# Designing a nanobody against GK1096

The target was the UPF0298 protein GK1096 from Geobacillus kaustophilus.

Target sequence: MFPKRQGIIVWLHSLKYGKQLRKFGNIHYISKRLKYAVLYCDMEQVDHVMKKLASLPFVKRVEPSYRPFLKLEFESKGEKEKDSPYPLG

Starting nanobody, numbered sequentially rather than by an antibody scheme: QWQLVESGGGLVQAGGSLRLSCTASGFTISTRAMGWYRQTAGNEREWVAFIDLGDITLYADSVKGRFTISRDNAKNTVYLQMNSLKPEDTAVYYCATKVSAYDDKYSWGQGTPVTVSS

Predicted structure:
């Protein structure tokens, strides 16, 4: 019933323009120390959104983020995440 | 094989306007996102403006409202209209595009110098 969402990790050259990422998806998290953002979009749009983000001048690269969102779907009350819920690198 | 050639730079008084052009050869701009960058002596190049395939434009905060990026796909050319120029806009201006979506490699032009006098 509910559409699945996919996280996208966006590695940044600079934090200066990171707010402009909001034009491309819902920003879930930004690590200022490690210079990346996590955005979520519908699974159907992932390939399109990743290609658009990768073209941005302040983006180094993009990659999918594997986070078990099925648990969030059932719980509805989401756990608070810390600075870096996934391994970096 | 890929080349980008900027033109339209020069000396202009503060408050004035210039239009920069960037003509591409070896590839078609309609299939790629394009950007303008600028560089002052002793500093890294900074991003100024961006246009994607779908005409979404983005601007650095320092130029928003004064600069407009556009393109003419028939001429394979990207433009930067610069209005209300300030001395701090003095720089060498470059256009660029990423060569690949999967790494951080760009194709750059030679640059066109812009000097804004007070």
């Amino acid at each position: 019933m509910f559409p699945k969402r996919q996280g996208i990790i966006v590695w940044l050259h600079s934090l200066k323009y990171g707010k402009q990422l909001r034009k491309f998806g819902n920003i879930h998290y930004i690590s200022k120390r490690l210079k990346y953002a996590v955005l979520y979009c519908d699974m159907e749009q992932v390939d399109h959104v990743m290609k658009k983000l990768a073209s941005l001048p302040f983006v180094k690269r993009v990659e999918p983020s594997y986070r078990p969102f099925l648990k969030l779907e059932f719980e509805s009350k989401g756990e608070k995440e810390k600075d870096s819920p996934y391994p970096l690198g | 094989q890929w080349q980008l050639v900027e033109s339209g730079g020069g000396l202009v008084q503060a408050g004035g306007s210039l239009r920069l052009s960037c003509t591409a050869s070896g590839f078609t701009i309609s299939t790629r996102a394009m950007g303008w960058y600028r560089q002052t002596a002793g500093n890294e190049r900074e991003w100024v403006a961006f246009i994607d395939l779908g005409d979404i434009t983005l601007y650095a905060d320092s130029v928003k409202g004064r600069f407009t990026i556009s393109r003419d796909n028939a001429k394979n050319t990207v433009y930067l209209q610069m209005n209300s120029l300030k001395p701090e806009d003095t720089a060498v201006y470059y256009c660029a595009t990423k060569v690949s979506a999967y790494d951080d490699k760009y194709s750059w032009g030679q640059g066109t110098p812009v000097t804004v006098s007070s």

All structures and binding outcomes described here were computed, not measured.

## The CDR2 and CDR3 loops

The first trial changed the binder's aspartate 52 to glutamate, in CDR2. The starting design, which served as the current lead, could not be placed reliably on the target, so Asp52 had no known partners. The mutation left the predicted stability of the complex about the same. The longer acidic side chain did not settle the placement, and it was not kept.

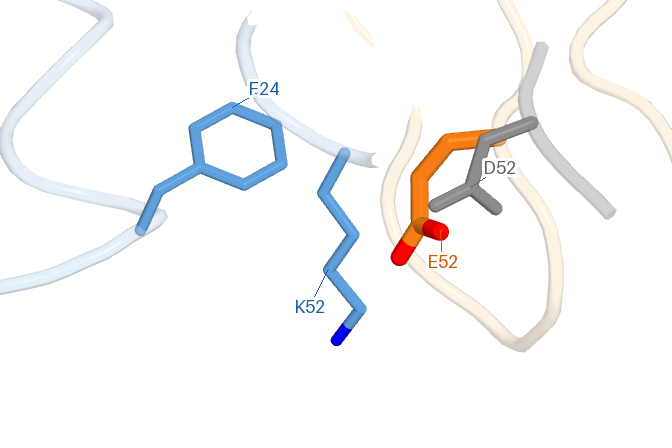
Aspartate 52 to glutamate, with the old side chain in gray, the new one in orange, and target Phe24 and Lys52 in blue. The close-ups each come from a single predicted structure, whose polar contacts are dashed; a bond that most other predictions lack is treated as absent in the text.

Next came tyrosine 106 to isoleucine, at a CDR3 position whose contacts were also unknown. This mutation in the binder weakened predicted binding, and Tyr106 stayed. The aromatic ring may have supported the loop or the interface, but the model was too uncertain to say which.

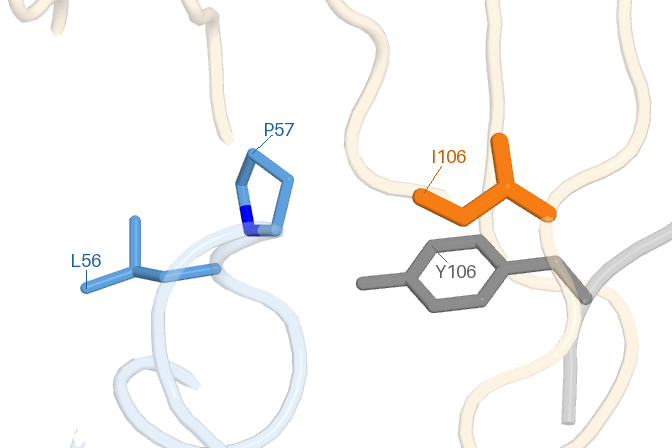
Tyrosine 106 to isoleucine, with target Leu56 and Pro57.

In the binder's CDR2, threonine 57 to glutamate replaced a small polar residue with no established partners. The modelled interface was plausibly as stable as before. The added charge brought no dependable binding geometry, and the mutation was set aside.

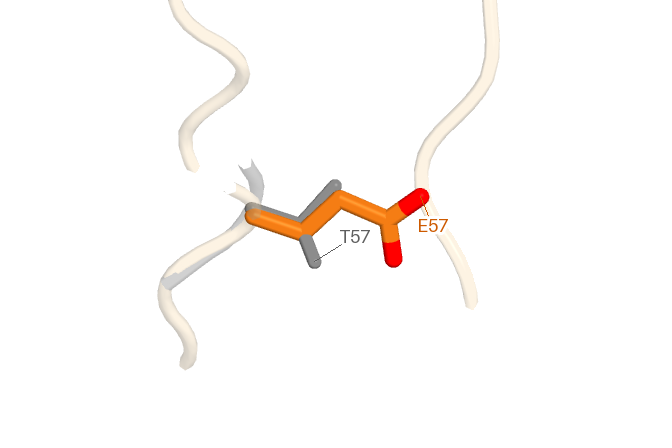
Threonine 57 to glutamate, with no target residue near enough to draw.

Lysine 98 to phenylalanine altered the binder's CDR3, where the lysine's contacts were unresolved. The variant showed a loss in predicted affinity and was dropped. Its placement was uncertain too, though one inference is that the lysine's charge or flexibility supplied something a rigid ring could not.

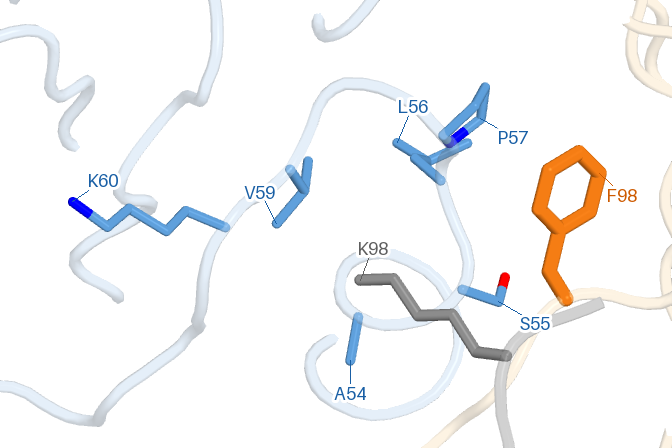
Lysine 98 to phenylalanine, with target Ala54, Ser55, Leu56, Pro57, Val59 and Lys60.

Leucine 58 to alanine shortened a CDR2 side chain whose partners could not be assigned. With this mutation made, the current lead was predicted to remain the better binder. No reliable contacts emerged, but lost hydrophobic surface is a reasonable guess at the cause.

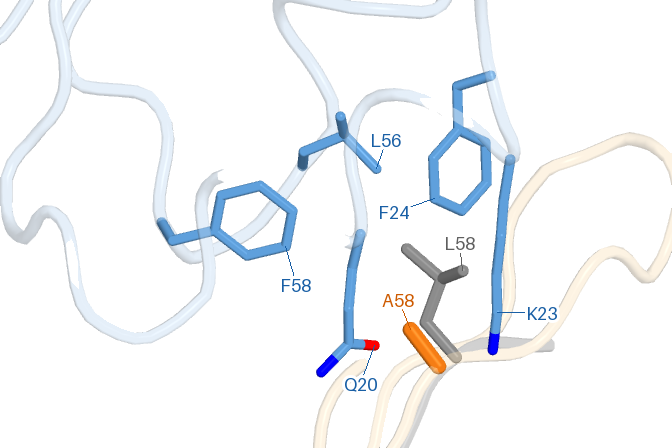
Leucine 58 to alanine, with target Gln20, Lys23, Phe24, Leu56 and Phe58.

Aspartate 104 to serine removed a charge from the binder's CDR3, again at a site with undefined contacts. The computed complex was about as stable as before, and the mutation was not adopted. The placement stayed unclear, and the charge seemed to matter little at this stage.

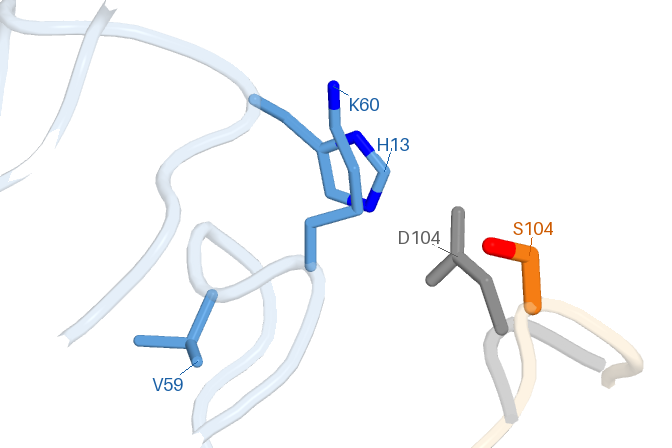
Aspartate 104 to serine, with target His13, Val59 and Lys60.

Threonine 57 to tyrosine revisited that CDR2 position, its partners still unknown. The mutation left predicted binding essentially as it was, so the binder kept Thr57. An aromatic ring did no more than glutamate had to fix the nanobody's orientation.

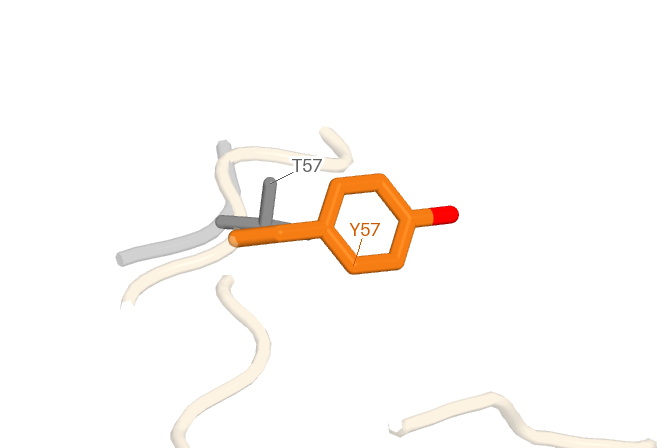
Threonine 57 to tyrosine, with no target residue close enough to show.

Aspartate 104 to glutamine swapped the binder's acid, with its unassigned contacts, for a longer neutral amide. The predicted interface looked about as stable as the current lead's. The geometry remained doubtful, and glutamine was not carried forward.

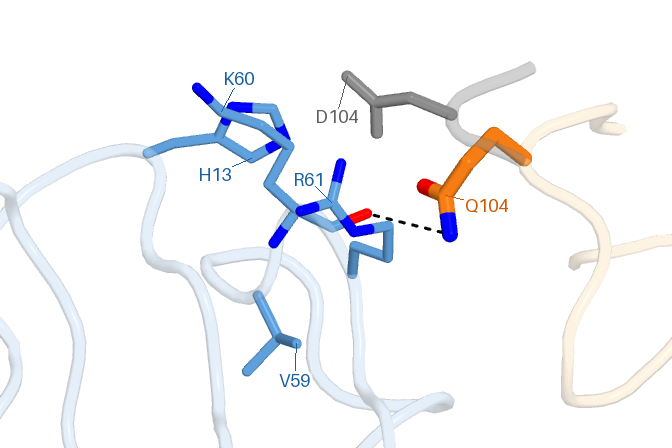
Aspartate 104 to glutamine, with target His13, Val59, Lys60 and Arg61.

Aspartate 104 to histidine put a polar ring at the same unresolved site. This variant came out roughly level in predicted affinity, and Asp104 stayed. The model was again uncertain, but serine, glutamine and histidine together suggested a position tolerant of varied polar residues.

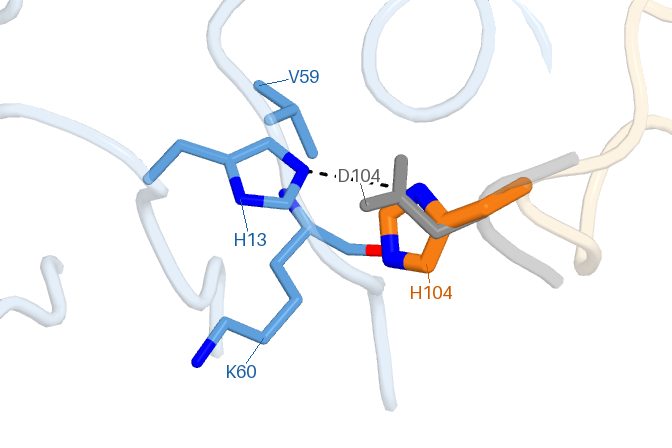
Aspartate 104 to histidine, with target His13, Val59 and Lys60.

Phenylalanine 50 to asparagine exchanged a CDR2 aromatic, whose contacts could not be read, for a small amide. With this mutation, the current lead was expected to be matched as a binder, and it kept its place. Neither design docked convincingly, so the tie said little about the ring's value in a well-formed interface.

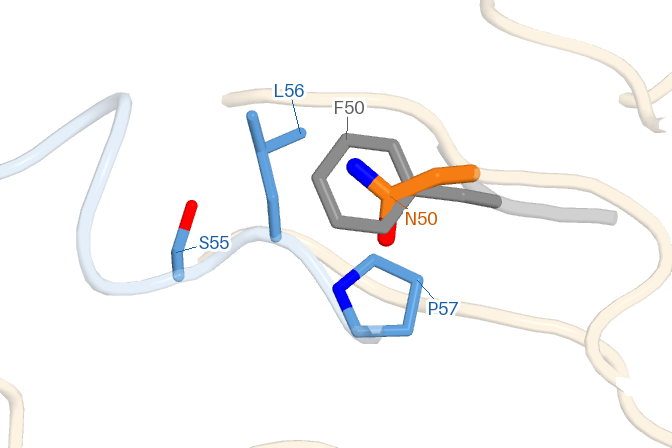
Phenylalanine 50 to asparagine, with target Ser55, Leu56 and Pro57.

Lysine 105 to leucine made a charged CDR3 residue with no identified partners hydrophobic. The mutation had little effect on the modelled stability of the complex and was not kept. The nanobody's position on the target was still undetermined.

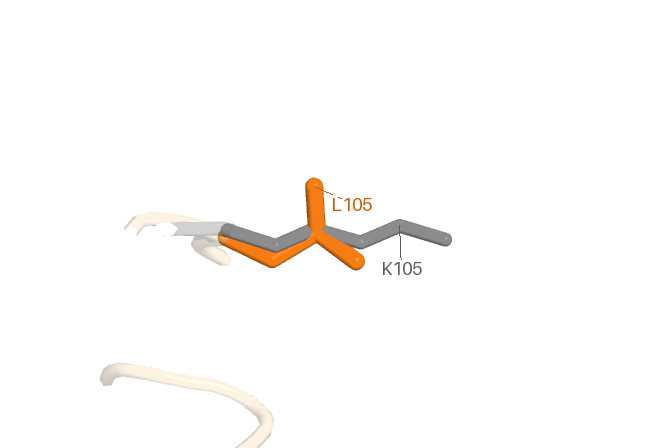
Lysine 105 to leucine, with no target residue within drawing range.

Glycine 54 to aspartate added an acidic side chain to CDR2, where the glycine had no assignable contacts. This mutation in the binder strengthened predicted binding and became the current lead. The nanobody now had a credible placement, with its Asp54 hydrogen bonding to target His48 and forming a salt bridge with target Lys52, against which it also packed. A carboxylate suits a histidine and a positively charged lysine, and this pairing probably helped anchor the loop to their helix.

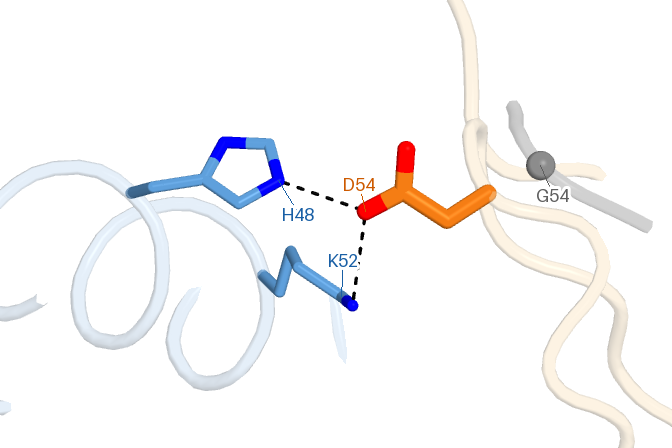
Glycine 54 to aspartate, with target His48 and Lys52.

## The backbone contact at target Gln20

With Asp54 in place, the next trial changed the binder's tyrosine 59 to valine. This CDR2 residue had hydrogen bonded to target Gln20 through its backbone. The modelled interface afterward was plausibly just as stable, and Tyr59 was retained.

Val59 made the same bond, which likely explains the tolerance, since a main-chain bond needs no particular side chain. Elsewhere, binder Leu58 lost contact with target Phe24, and binder Lys98 lost its hydrogen bond to the backbone of target Leu56, at no evident cost.

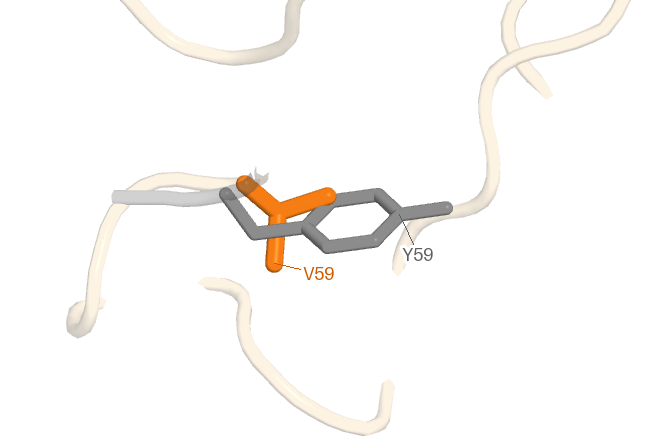
Tyrosine 59 to valine, with no target residue near enough to appear.

## Along the target helix from His48 to Ser55

Alanine 33 to leucine enlarged a CDR1 residue that had only grazed target Ser55. The variant's predicted affinity was on a par with that of the current lead, which stayed in place. Leu33 rested against target Lys52 and Ser55, while binder Asp52 gained packing with target Lys52 and binder Ala101 with target Lys51.

Against that, packing was lost between binder Phe50 and target Pro57 and between binder Asp54 and target Lys52, as was the bond from binder Lys98 to the backbone of target Leu56. The extra bulk appeared to trade some contacts for others.

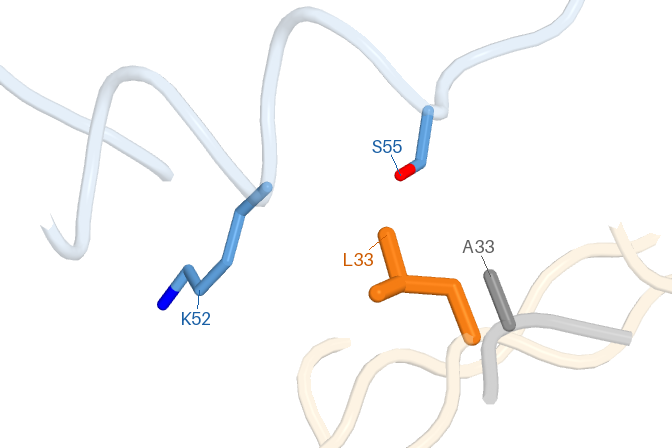
Alanine 33 to leucine, with target Lys52 and Ser55.

Alanine 101 to serine added a hydroxyl to a CDR3 residue that had lightly brushed target Ala54 and Ser55. With this mutation, the current lead was predicted to be outperformed, so Ser101 was carried forward alongside Asp54. The serine made only glancing contact with target Ala54, and the contacts did not explain the gain.

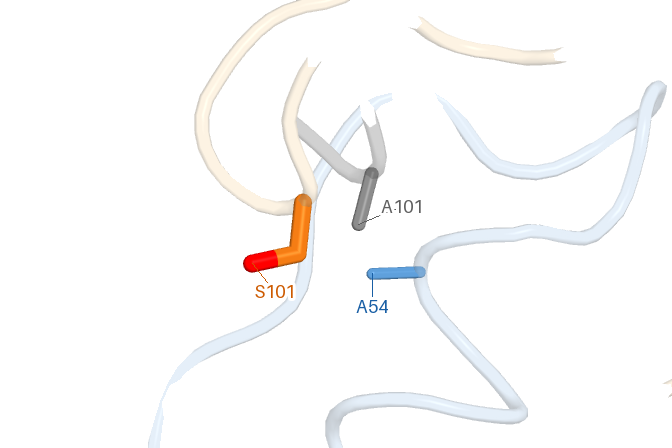
Alanine 101 to serine, with target Ala54.

Leucine 53 to phenylalanine changed a CDR2 residue that had leaned on target His48. The predicted stability of the complex was about unchanged, and the binder kept Leu53. The ring spread across target His48, Lys51 and Lys52, so touching more of the helix was not enough in itself. Leucine may already have provided most of the useful packing.

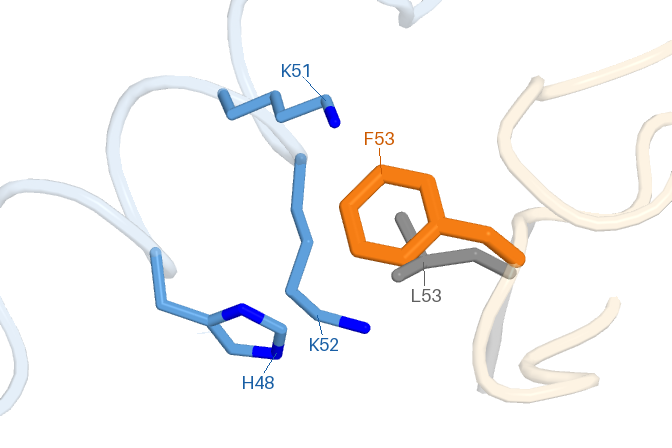
Leucine 53 to phenylalanine, with target His48, Lys51 and Lys52.

Alanine 33 to glycine removed the methyl group from the CDR1 residue that skimmed target Ser55. This mutation in the binder improved predicted binding, and Gly33 joined Asp54 and Ser101 in the current lead.

The glycine itself still hardly met target Ser55. However, binder Thr31 gained a backbone hydrogen bond to target Lys51, and binder Leu53 now packed against that lysine too. Since the larger leucine had been tolerated at position 33, simple crowding is an incomplete explanation. Glycine's backbone freedom may instead have let the neighboring residues settle against the helix.

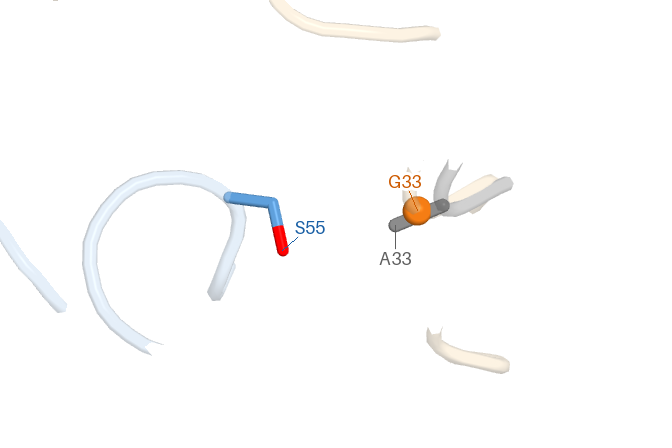
Alanine 33 to glycine, with target Ser55.

## Around the target loop from Leu56 to Val59

Lysine 98 to valine placed a short, branched side chain in the binder's CDR3. In the current lead, Lys98 had hydrogen bonded to the backbone of target Ala54, Leu56 and Val59 and lain against target Ser55. The variant showed a large loss in predicted affinity and was rejected.

Val98 made none of those bonds and only just reached target Ser55, Leu56 and Pro57. Binder Thr31 lost its bond to target Lys51, and binder Phe50 its packing with target Ser55. The binder's framework Trp47 left target Pro57, gaining a backbone hydrogen bond to target Tyr17 and contact with target Gln20, while binder Asp54 gained packing with target His48.

Lysine's long arm can deliver a charged amine to backbone carbonyls exposed at the end of a helix. Neither valine nor phenylalanine can do that, which may explain why both fared worse here.

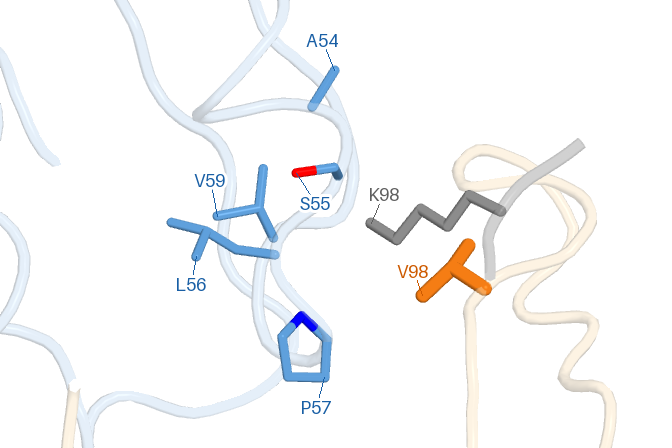
Lysine 98 to valine, with target Ala54, Ser55, Leu56, Pro57 and Val59.

Leucine 58 to tryptophan enlarged a CDR2 side chain that had nestled among target Gln20, Phe24, Leu56 and Phe58. Predicted affinity fell sharply for this variant, and the binder kept Leu58.

Trp58 retained those partners and added target Lys23. Binder Asp61 also gained a salt bridge with target Lys16, and binder Asp54 and Lys98 gained packing with target His48 and Ala54, respectively. But binder Ile56 came away from target Lys23 and Phe24, and binder Thr57 lost its backbone hydrogen bond to target Lys23. The bulky ring probably pushed this stretch of CDR2 off the target. Together with the earlier alanine result, this suggested a site suited to a medium-sized hydrophobic residue.

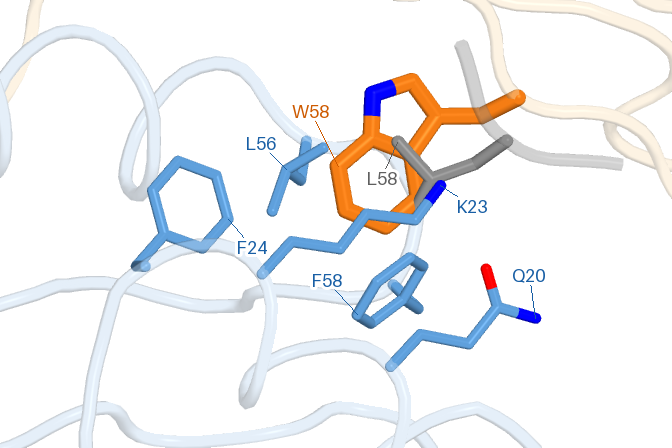
Leucine 58 to tryptophan, with target Gln20, Lys23, Phe24, Leu56 and Phe58.

## The whole interface

The best design combined glycine 54 to aspartate, alanine 101 to serine and alanine 33 to glycine. It was predicted to bind far better than the starting nanobody, with moderate confidence in the modelled interface.

Final sequence: QWQLVESGGGLVQAGGSLRLSCTASGFTISTRGMGWYRQTAGNEREWVAFIDLDDITLYADSVKGRFTISRDNAKNTVYLQMNSLKPEDTAVYYCATKVSSYDDKYSWGQGTPVTVSS

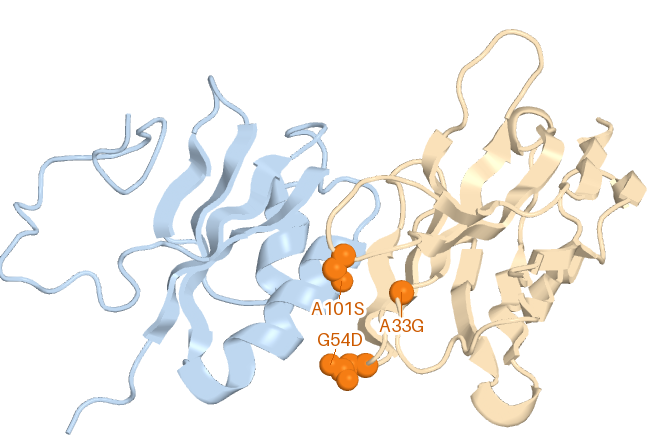
The final complex, with the target in pale blue, the binder in pale orange and the side chains that differ from the start as orange spheres.

The predictions favored a binder with an acidic side chain at position 54, facing target His48 and Lys52, a lysine at 98 to bond with the target backbone at Ala54, Leu56 and Val59, and a leucine-sized hydrophobic residue at 58 against target Phe24, Leu56 and Phe58. They also favored glycine at binder position 33 and serine at 101, although neither made much direct contact.

Around these positions, binder Asp52 formed a salt bridge with target Lys52, and binder Leu53 lay along the same helix. The binder's aromatic Tyr37, Trp47 and Phe50 gathered around target Pro57, its Ile56 covered target Lys23 and Phe24, and its Asp104 hydrogen bonded to target His13. Binder Thr31, Thr57 and Tyr59 added backbone hydrogen bonds. These contacts appeared in the final model, but no trial showed that those particular side chains were required.

The predictions argued against replacing the binder's Lys98 with a hydrophobic residue, making Leu58 much smaller or much larger, and, on less structural evidence, exchanging Tyr106 for isoleucine. Extra bulk at binder positions 33 and 53 brought no predicted benefit. On this target, the models favored well-placed charges and side chains of the right size over larger ones that simply touched more residues.